Side-chain requirements of a minibinder for a Roadblock/LAMTOR2 domain

The starting design is a 65-residue minibinder that lays two helices against a Roadblock/LAMTOR2 domain-containing protein from Caldisericota. None of the binders described here has been made or assayed, and their structures and binding effects are all computed.

Target sequence: MEEFEQIIKYFAENIEGLIFAGLVGRDGLPISIIAKENLEKAESSAEIAEVYNSVQRTVKALQLGNLEELFFSTEKMGIFVVTVSENYFIALGMKNPANIGRARLETRRMIPKIKEMIK

Starting binder sequence: MTPAERRAALQRREAELRSMGRALLAELRSLAAQGLTGSARYKRTNATRERVLKELASVIRQLAQ

Predicted starting complex, target first:
Amino acid sequence: MEEFEQIIKYFAENIEGLIFAGLVGRDGLPISIIAKENLEKAESSAEIAEVYNSVQRTVKALQLGNLEELFFSTEKMGIFVVTVSENYFIALGMKNPANIGRARLETRRMIPKIKEMIK
Amino acid sequence: MTPAERRAALQRREAELRSMGRALLAELRSLAAQGLTGSARYKRTNATRERVLKELASVIRQLAQ
């Protein structure tokens, strides 16, 4: 129950500059999310899920297998998204400049545990 | 209740909670488009959404056991 929240808190403690972190379904519903300010809006998860799904469709159309991760940078933050399972992904928002290497390391470390929690 | 019956009930509840969550999200997006994110209705709808998502997380966890 609290286990999802503990993983999200782990990201906040180990990824410098983290603004939000979430475990999000491909339907746009966040299973667990933490955000420092006005980024707790439900809309954020849904908007990111639309991006994830669009990129996954392209990956499939190009016959490149499954999307593993994507990153996009904006004026205000960098957003790192990584596949957990067929139906779930992690989304991280970080202050610029985003430390993608740290984000990749920490998410990769936690993915096996998250997979056990969502099957 | 048998383990199979319990699992089926949890799967049905998961689907119900996801449907509720998507409907609440749609309402929040509509209110945001109207500039009403500070309204009492937005706050109440979001509070309901948070309760739904909390139960959904619990159901997902139980299905993983």

On the binder's first helix, R18 and R22 form salt bridges with target D27 and lie against target L29. Binder L25 meets target A42 and A46, while binder R29 pairs with target E47 and E50. On the second helix, Y42 hydrogen-bonds to target E43, R49 rests on target A42, and L53 covers target L29 and P30. Further along, binder L56, A57, I60 and A64 meet a largely nonpolar surface that includes target F4, I31, M117 and I118, and binder R61 pairs with target E3. Each step mutates the parent sequence, meaning the best binder up to that point.

Step 1. Together, A23→E and S58→R are predicted to leave binding about the same. Position 23, on the first helix, has no lasting contact with the target as either residue. Position 58, on the second, exchanges a glancing contact with target M1 for one with E2. Both lie outside the core of the interface, although their separate effects cannot be read from the pair. The parent sequence is unchanged.

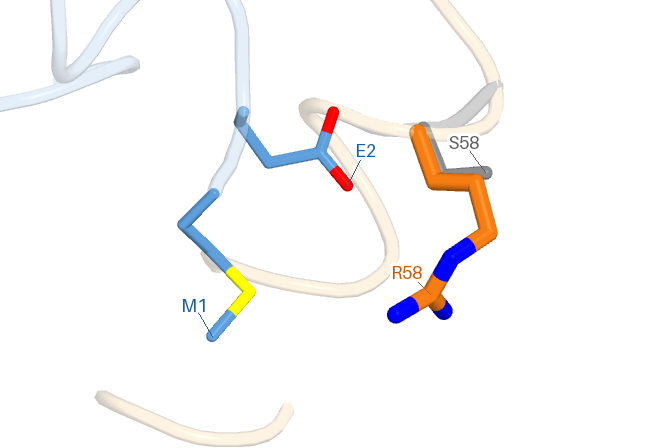
Binder S58→R is shown with the old side chain in gray, the new one in orange, and target M1 and E2 in blue. In every panel, a dashed line is a polar contact in that particular model; the text goes by what most predictions agree on, which may be fewer bonds.

Step 2. G21→W makes the design far less likely to bind, by the model. This first-helix glycine just grazes target L29, and with tryptophan the binder can no longer be placed reliably. A large indole probably cannot fit where the helix passes so close to the target, and the mutation is dropped.

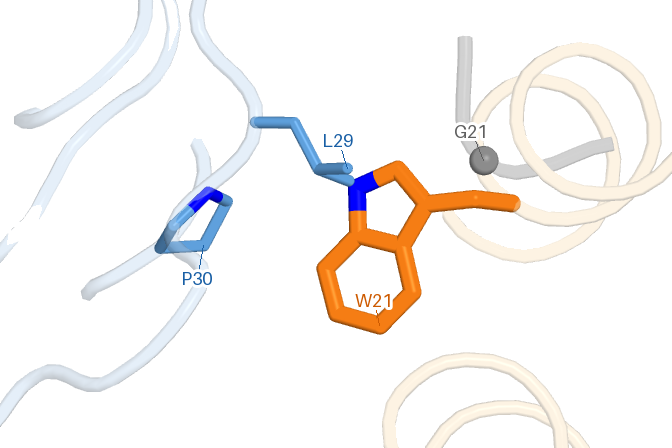
Binder G21→W is shown with target L29 and P30.

Step 3. The pair R18→H and L53→Y is predicted to be very harmful and is not kept. In the parent sequence, R18 engages target D27 and L29 and hydrogen-bonds to target Y88, while L53 covers target L29 and P30. The mutant has no dependable bound arrangement. Histidine is shorter than arginine and mostly uncharged, and tyrosine is bulkier than leucine, so either change could be responsible.

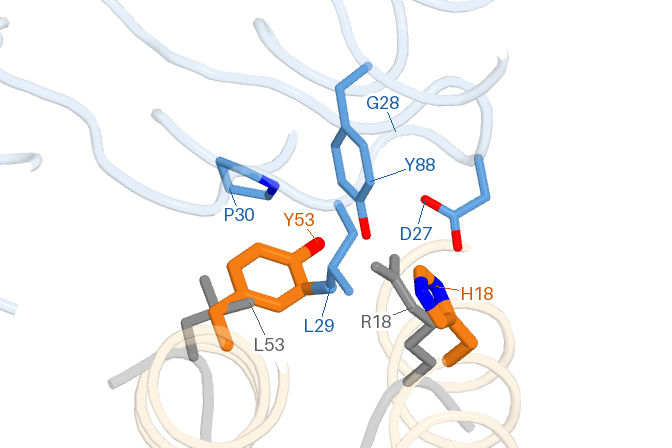
Binder R18→H and L53→Y are shown with target D27, G28, L29, P30 and Y88.

Step 4. With R61→N, the binder is less likely to bind, by the model. Near the end of the second helix, the arginine forms a salt bridge with target E3 and leans on target M117. Asparagine has neither its charge nor its reach, which may be why the mutant's position on the target becomes uncertain. Arginine stays.

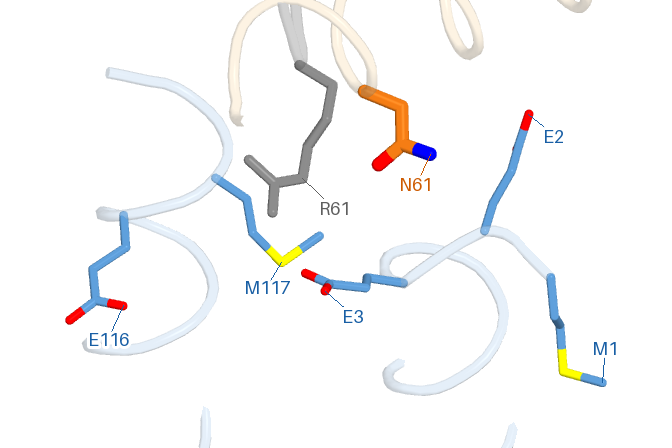
Binder R61→N is shown with target M1, E2, E3, E116 and M117.

Step 5. The design carrying T48→D and R49→Y is predicted to bind much more tightly. Position 48 makes no persistent contact before or after. At position 49, arginine meets only target A42, whereas tyrosine also reaches target L29. Binder A32 and Y42 gain packing against target E43, while binder L56 loses its contact with target I31. An aromatic ring plausibly suits this nonpolar patch, but the step cannot divide the credit between the mutations. Both enter the parent sequence.

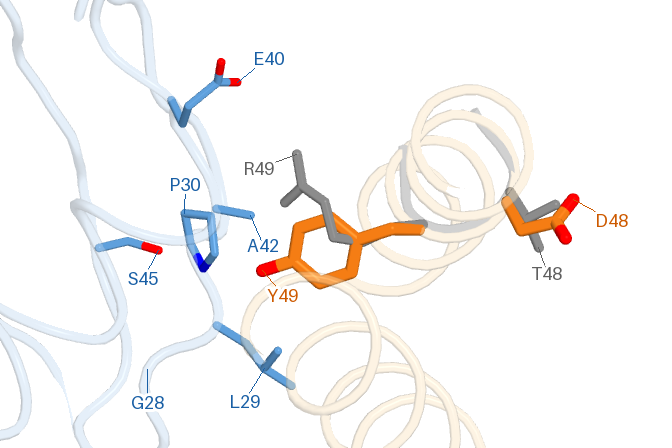
Binder R49→Y and T48→D are shown with target G28, L29, P30, E40, A42 and S45.

Step 6. R18→E is predicted to be strongly harmful. The arginine links target D27, L29 and Y88, and with glutamate no reliable complex emerges. The likely cause is that a salt bridge gives way to repulsion from target D27, while the shorter side chain is less able to reach target Y88. The parent sequence keeps R18.

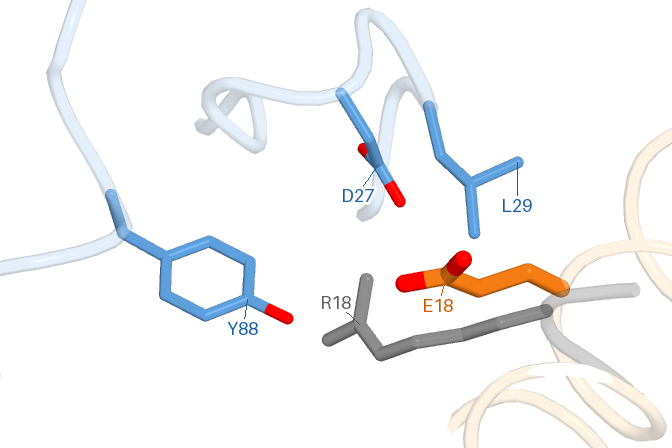
Binder R18→E is shown with target D27, L29 and Y88.

Step 7. Combining A32→V with E50→K gives a design predicted to bind more weakly. Binder A32 sits against target E43, which valine only brushes, and binder position 50 loses its faint contact with target K41. Binder R29 gains packing with target E43, but binder Y42 lets go of that residue and L25 leaves target A42. The branched valine may disturb the local fit, or the new lysine may be repelled by target K41. Neither is retained.

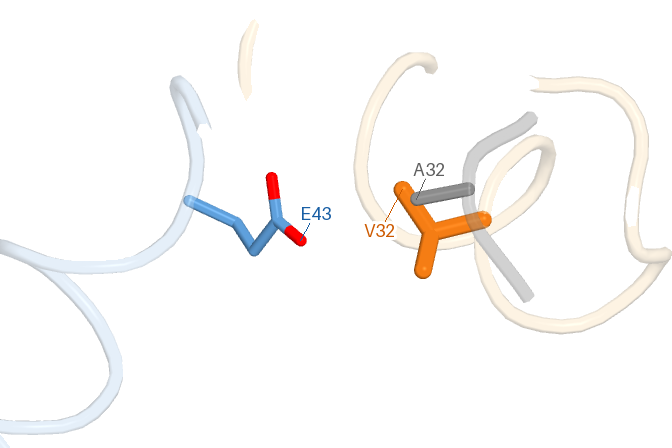
Binder A32→V is shown with target E43.

Step 8. After G21→Y, binding is far less likely, by the model. As with tryptophan, the glycine's light contact with target L29 gives way to a complex that cannot be modelled with confidence. The two results suggest that there is no room for an aromatic ring here, although smaller side chains are untested. Glycine remains.

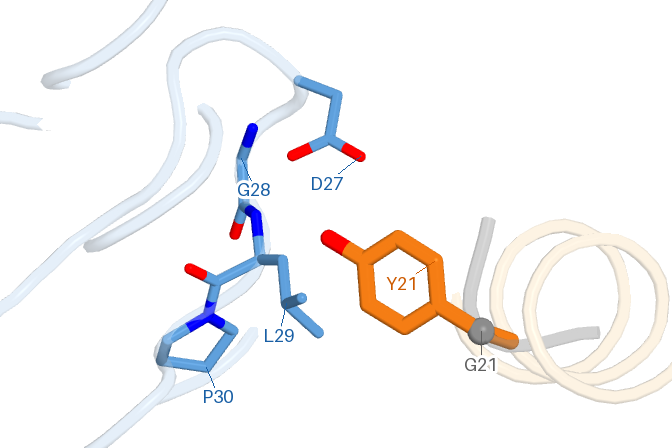
Binder G21→Y is shown with target D27, G28, L29 and P30.

Step 9. The S58→E mutant is predicted to bind more weakly and is set aside. Serine has no stable partner in the parent sequence, but glutamate brings a negative charge close to target E2. Binder A57 loses target F4, and binder R61 loses both target E3 and M117. Repulsion plausibly pushes this end of the helix away, so even a position with no contacts can matter.

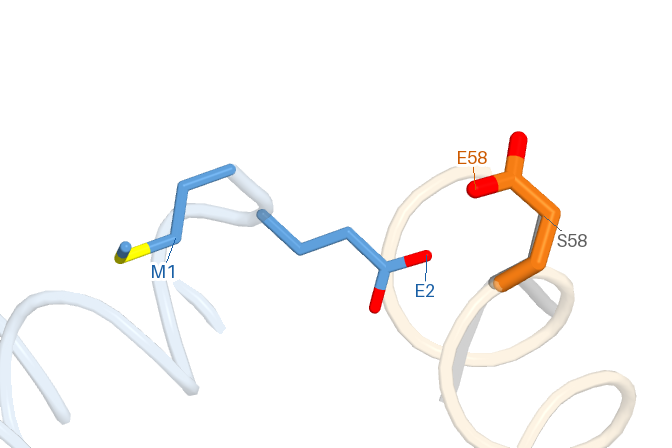
Binder S58→E is shown with target M1 and E2.

Step 10. Made together, L28→Y and R61→L are predicted to be harmful. Binder L28 only skims target A42 and E43, whereas tyrosine rests on A42 and hydrogen-bonds to target E40. Leucine at 61 keeps target M117 and adds F4, but gives up the salt bridge to E3. Binder A32 and Y42 also lose their hold on target E43. The new contacts apparently fail to repay these losses, and neither mutation is carried forward.

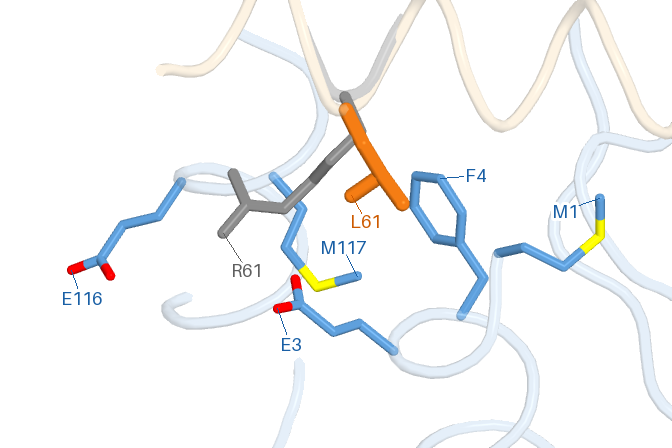
Binder R61→L is shown with target M1, E3, F4, E116 and M117.

Step 11. On its own, A23→E is predicted to be helpful, and it joins the parent sequence. Neither residue makes a lasting contact with the target, so the contacts do not explain the gain. An effect on the binder's own helix is possible. The neutral result in step 1 involves both an accompanying mutation and a different parent sequence, either of which could mask a benefit.

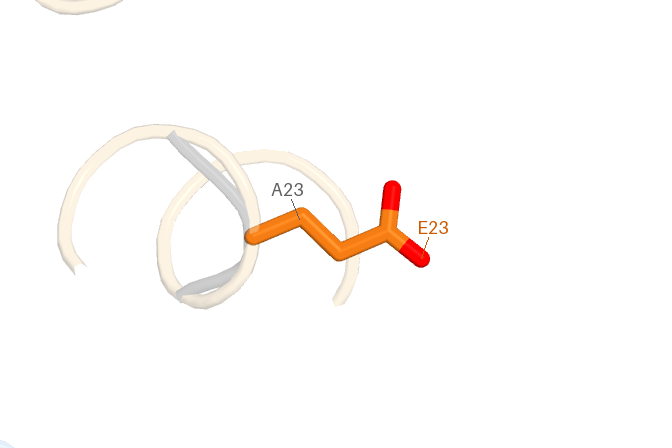
Binder A23→E is shown, with no target residue near enough to be drawn.

Step 12. A32→G is predicted to be harmless, with binding about unchanged. Removing the methyl group reduces the packing against target E43 to a marginal touch, which suggests that this small contact contributes little. The parent sequence keeps alanine.

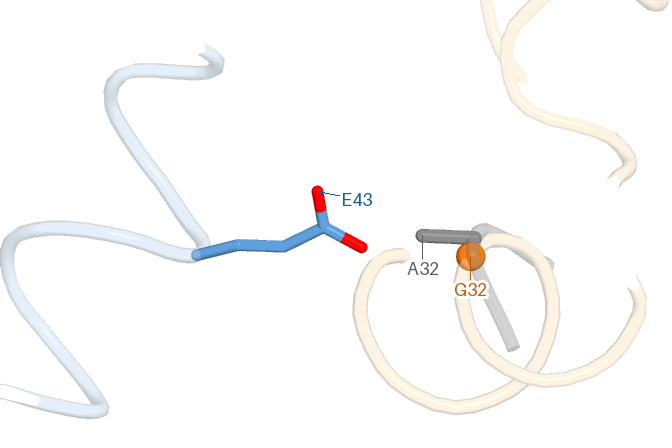
Binder A32→G is shown with target E43.

Step 13. With L53→E and L56→T, the design is predicted to bind much more weakly. Glutamate at 53 retains target P30 but loses L29, and threonine at 56 lacks the leucine's slight contact with target L29. Elsewhere, binder Y42 gains target E40, binder A57 gains target I31, and binder A32 loses target E43. Placing a carboxylate against a nonpolar loop is a plausible cost, though the two mutations are not separated here. Both are discarded.

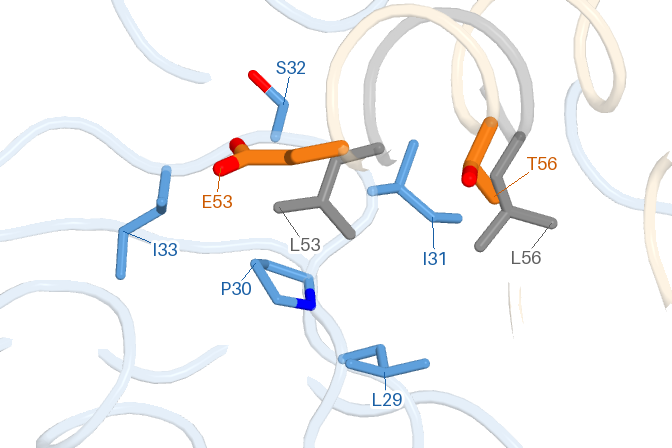
Binder L53→E and L56→T are shown with target L29, P30, I31, S32 and I33.

Step 14. Y49→W yields a design predicted to bind more tightly, which becomes the parent sequence. Tyrosine lies against target L29 and A42, while tryptophan spans target P30, K41 and A42. Binder L25, L28 and Y42 gain contacts with target G28, A42 and E40, respectively, and binder A64 loses one with target I118. The broader ring seems to fill the space between the target's loop and helix more completely.

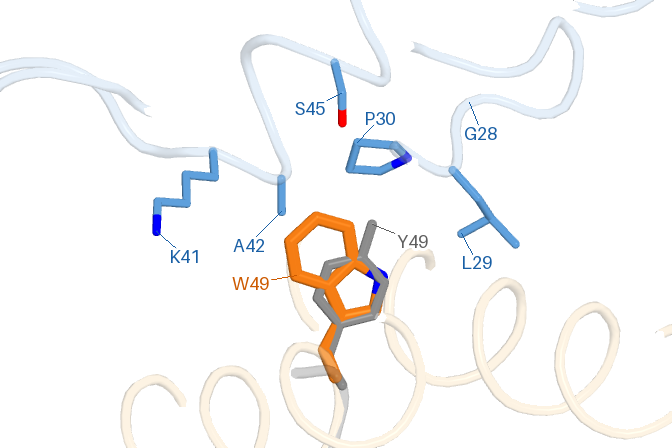
Binder Y49→W is shown with target G28, L29, P30, K41, A42 and S45.

Step 15. W49→R, which restores the starting residue, leaves the design far less likely to bind, by the model. Without the indole across target P30, K41 and A42, the binder has no well-defined placement. Binder D48 is still present, so it cannot sustain the interface without the ring, which supports a role for tyrosine in step 5. Tryptophan is kept.

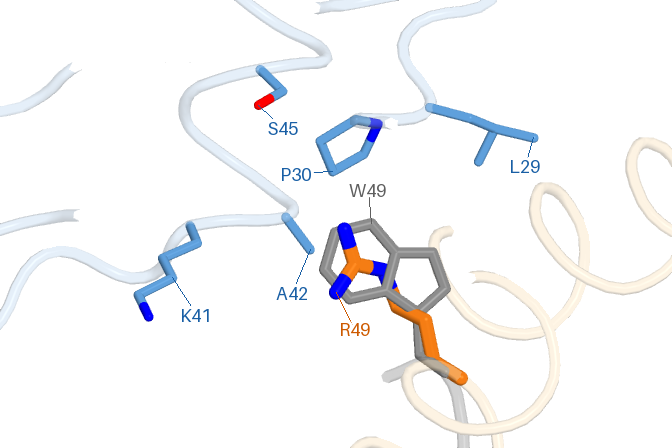
Binder W49→R is shown with target L29, P30, K41, A42 and S45.

Step 16. L53→E alone is predicted to be very harmful and is rejected. The leucine covers target L29 and P30, whereas glutamate meets P30 and I31. Binder L25 loses target G28 and L29, and binder L28 loses target A42. A new hydrogen bond from binder Y42 to target E40 and renewed contact between binder A64 and target I118 do not compensate. This mutation is thus sufficient for a large loss, probably because it partly buries an unpaired charge.

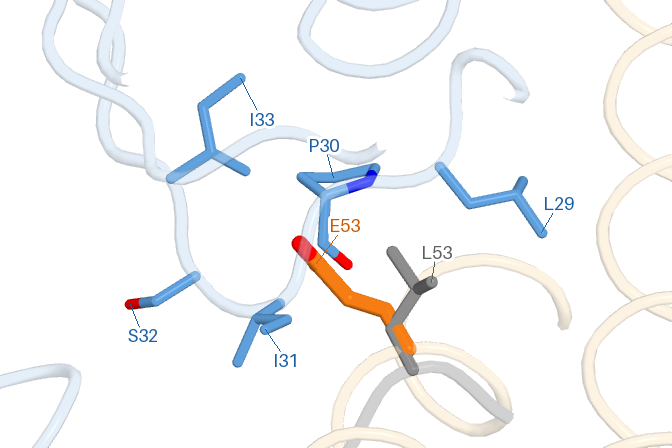
Binder L53→E is shown with target L29, P30, I31, S32 and I33.

Step 17. The W49→K mutant is predicted to bind much more weakly. Lysine replaces the ring's broad packing with a hydrogen bond to the backbone of target A42. Binder R29, Y42 and L56 pick up contacts, but L25 loses target L29 and A42, and Y42 loses target E40. As with arginine, a flexible charged chain appears to be a poor substitute for an aromatic face, and the parent sequence stands.

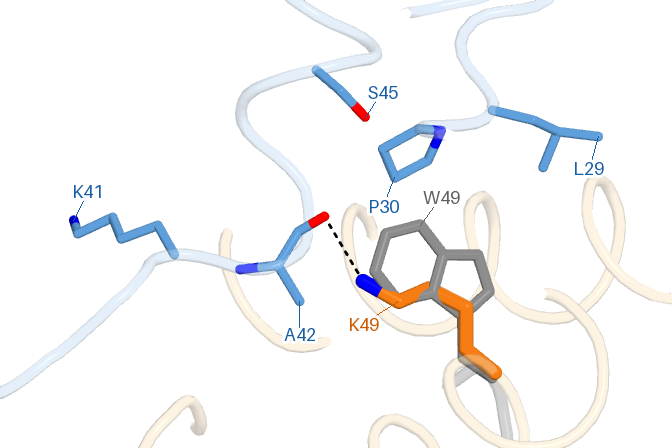
Binder W49→K is shown with target L29, P30, K41, A42 and S45.

Step 18. R22→I together with Y42→I is predicted to be harmful. Isoleucine at 22 still touches target L29, but loses the arginine's packing with target D27 and its hydrogen bond to that residue's backbone. Isoleucine at 42 keeps none of the tyrosine's contacts with target E40 and E43. Binder R29 gains a salt bridge to target E43 as binder A32 loses contact with it. Either loss of polar bonding could account for the result, and neither mutation is adopted.

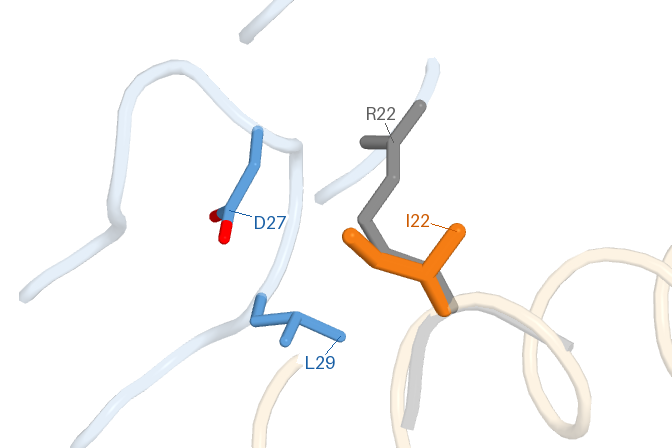
Binder R22→I is shown with target D27 and L29.

The best design overall is that of step 14, which differs from the start by A23→E, T48→D and R49→W. It is predicted to bind much more tightly than the starting design, and its interface is modelled with confidence.

Final binder sequence: MTPAERRAALQRREAELRSMGRELLAELRSLAAQGLTGSARYKRTNADWERVLKELASVIRQLAQ

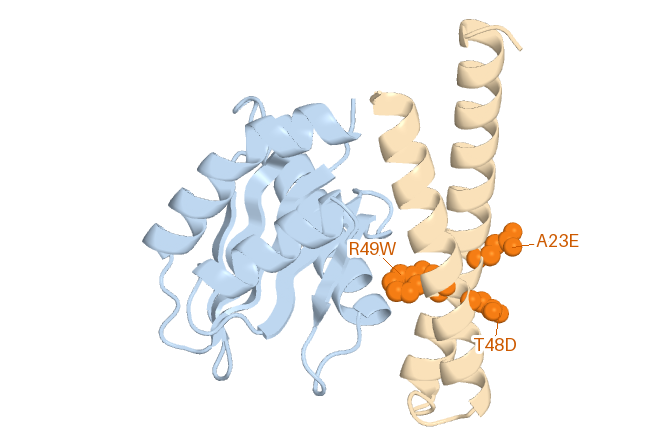
The final complex is shown with the target in pale blue, the binder in pale orange, and the side chains that differ from the start as orange spheres.

For this target, the predictions favor a nonpolar center bordered by partners for its acidic residues. At the center, binder position 49 does best with a large aromatic side chain over target P30, K41 and A42, with tryptophan ahead of tyrosine and far ahead of arginine or lysine. Binder L53 and L25 complete the cover of the target's loop and adjacent helix, and G21 appears to allow a close approach. Binder A57, I60 and A64 extend the nonpolar contact, although they, like L25, are never varied.

Around this center, the predictions favor arginine at binder positions 18 and 61, facing target D27 and E3. Binder R22 and Y42 also appear worth keeping, on the evidence of a paired mutation, while the case for R29 rests on its modelled salt bridges. Glutamate at binder 23 helps for reasons the contacts leave open, and the contribution of D48 is unresolved. The predictions disfavor aromatic bulk at binder position 21, positive charge at 49, and glutamate at 18, 53 or 58, where it meets either the target's own negative charge or its nonpolar loop.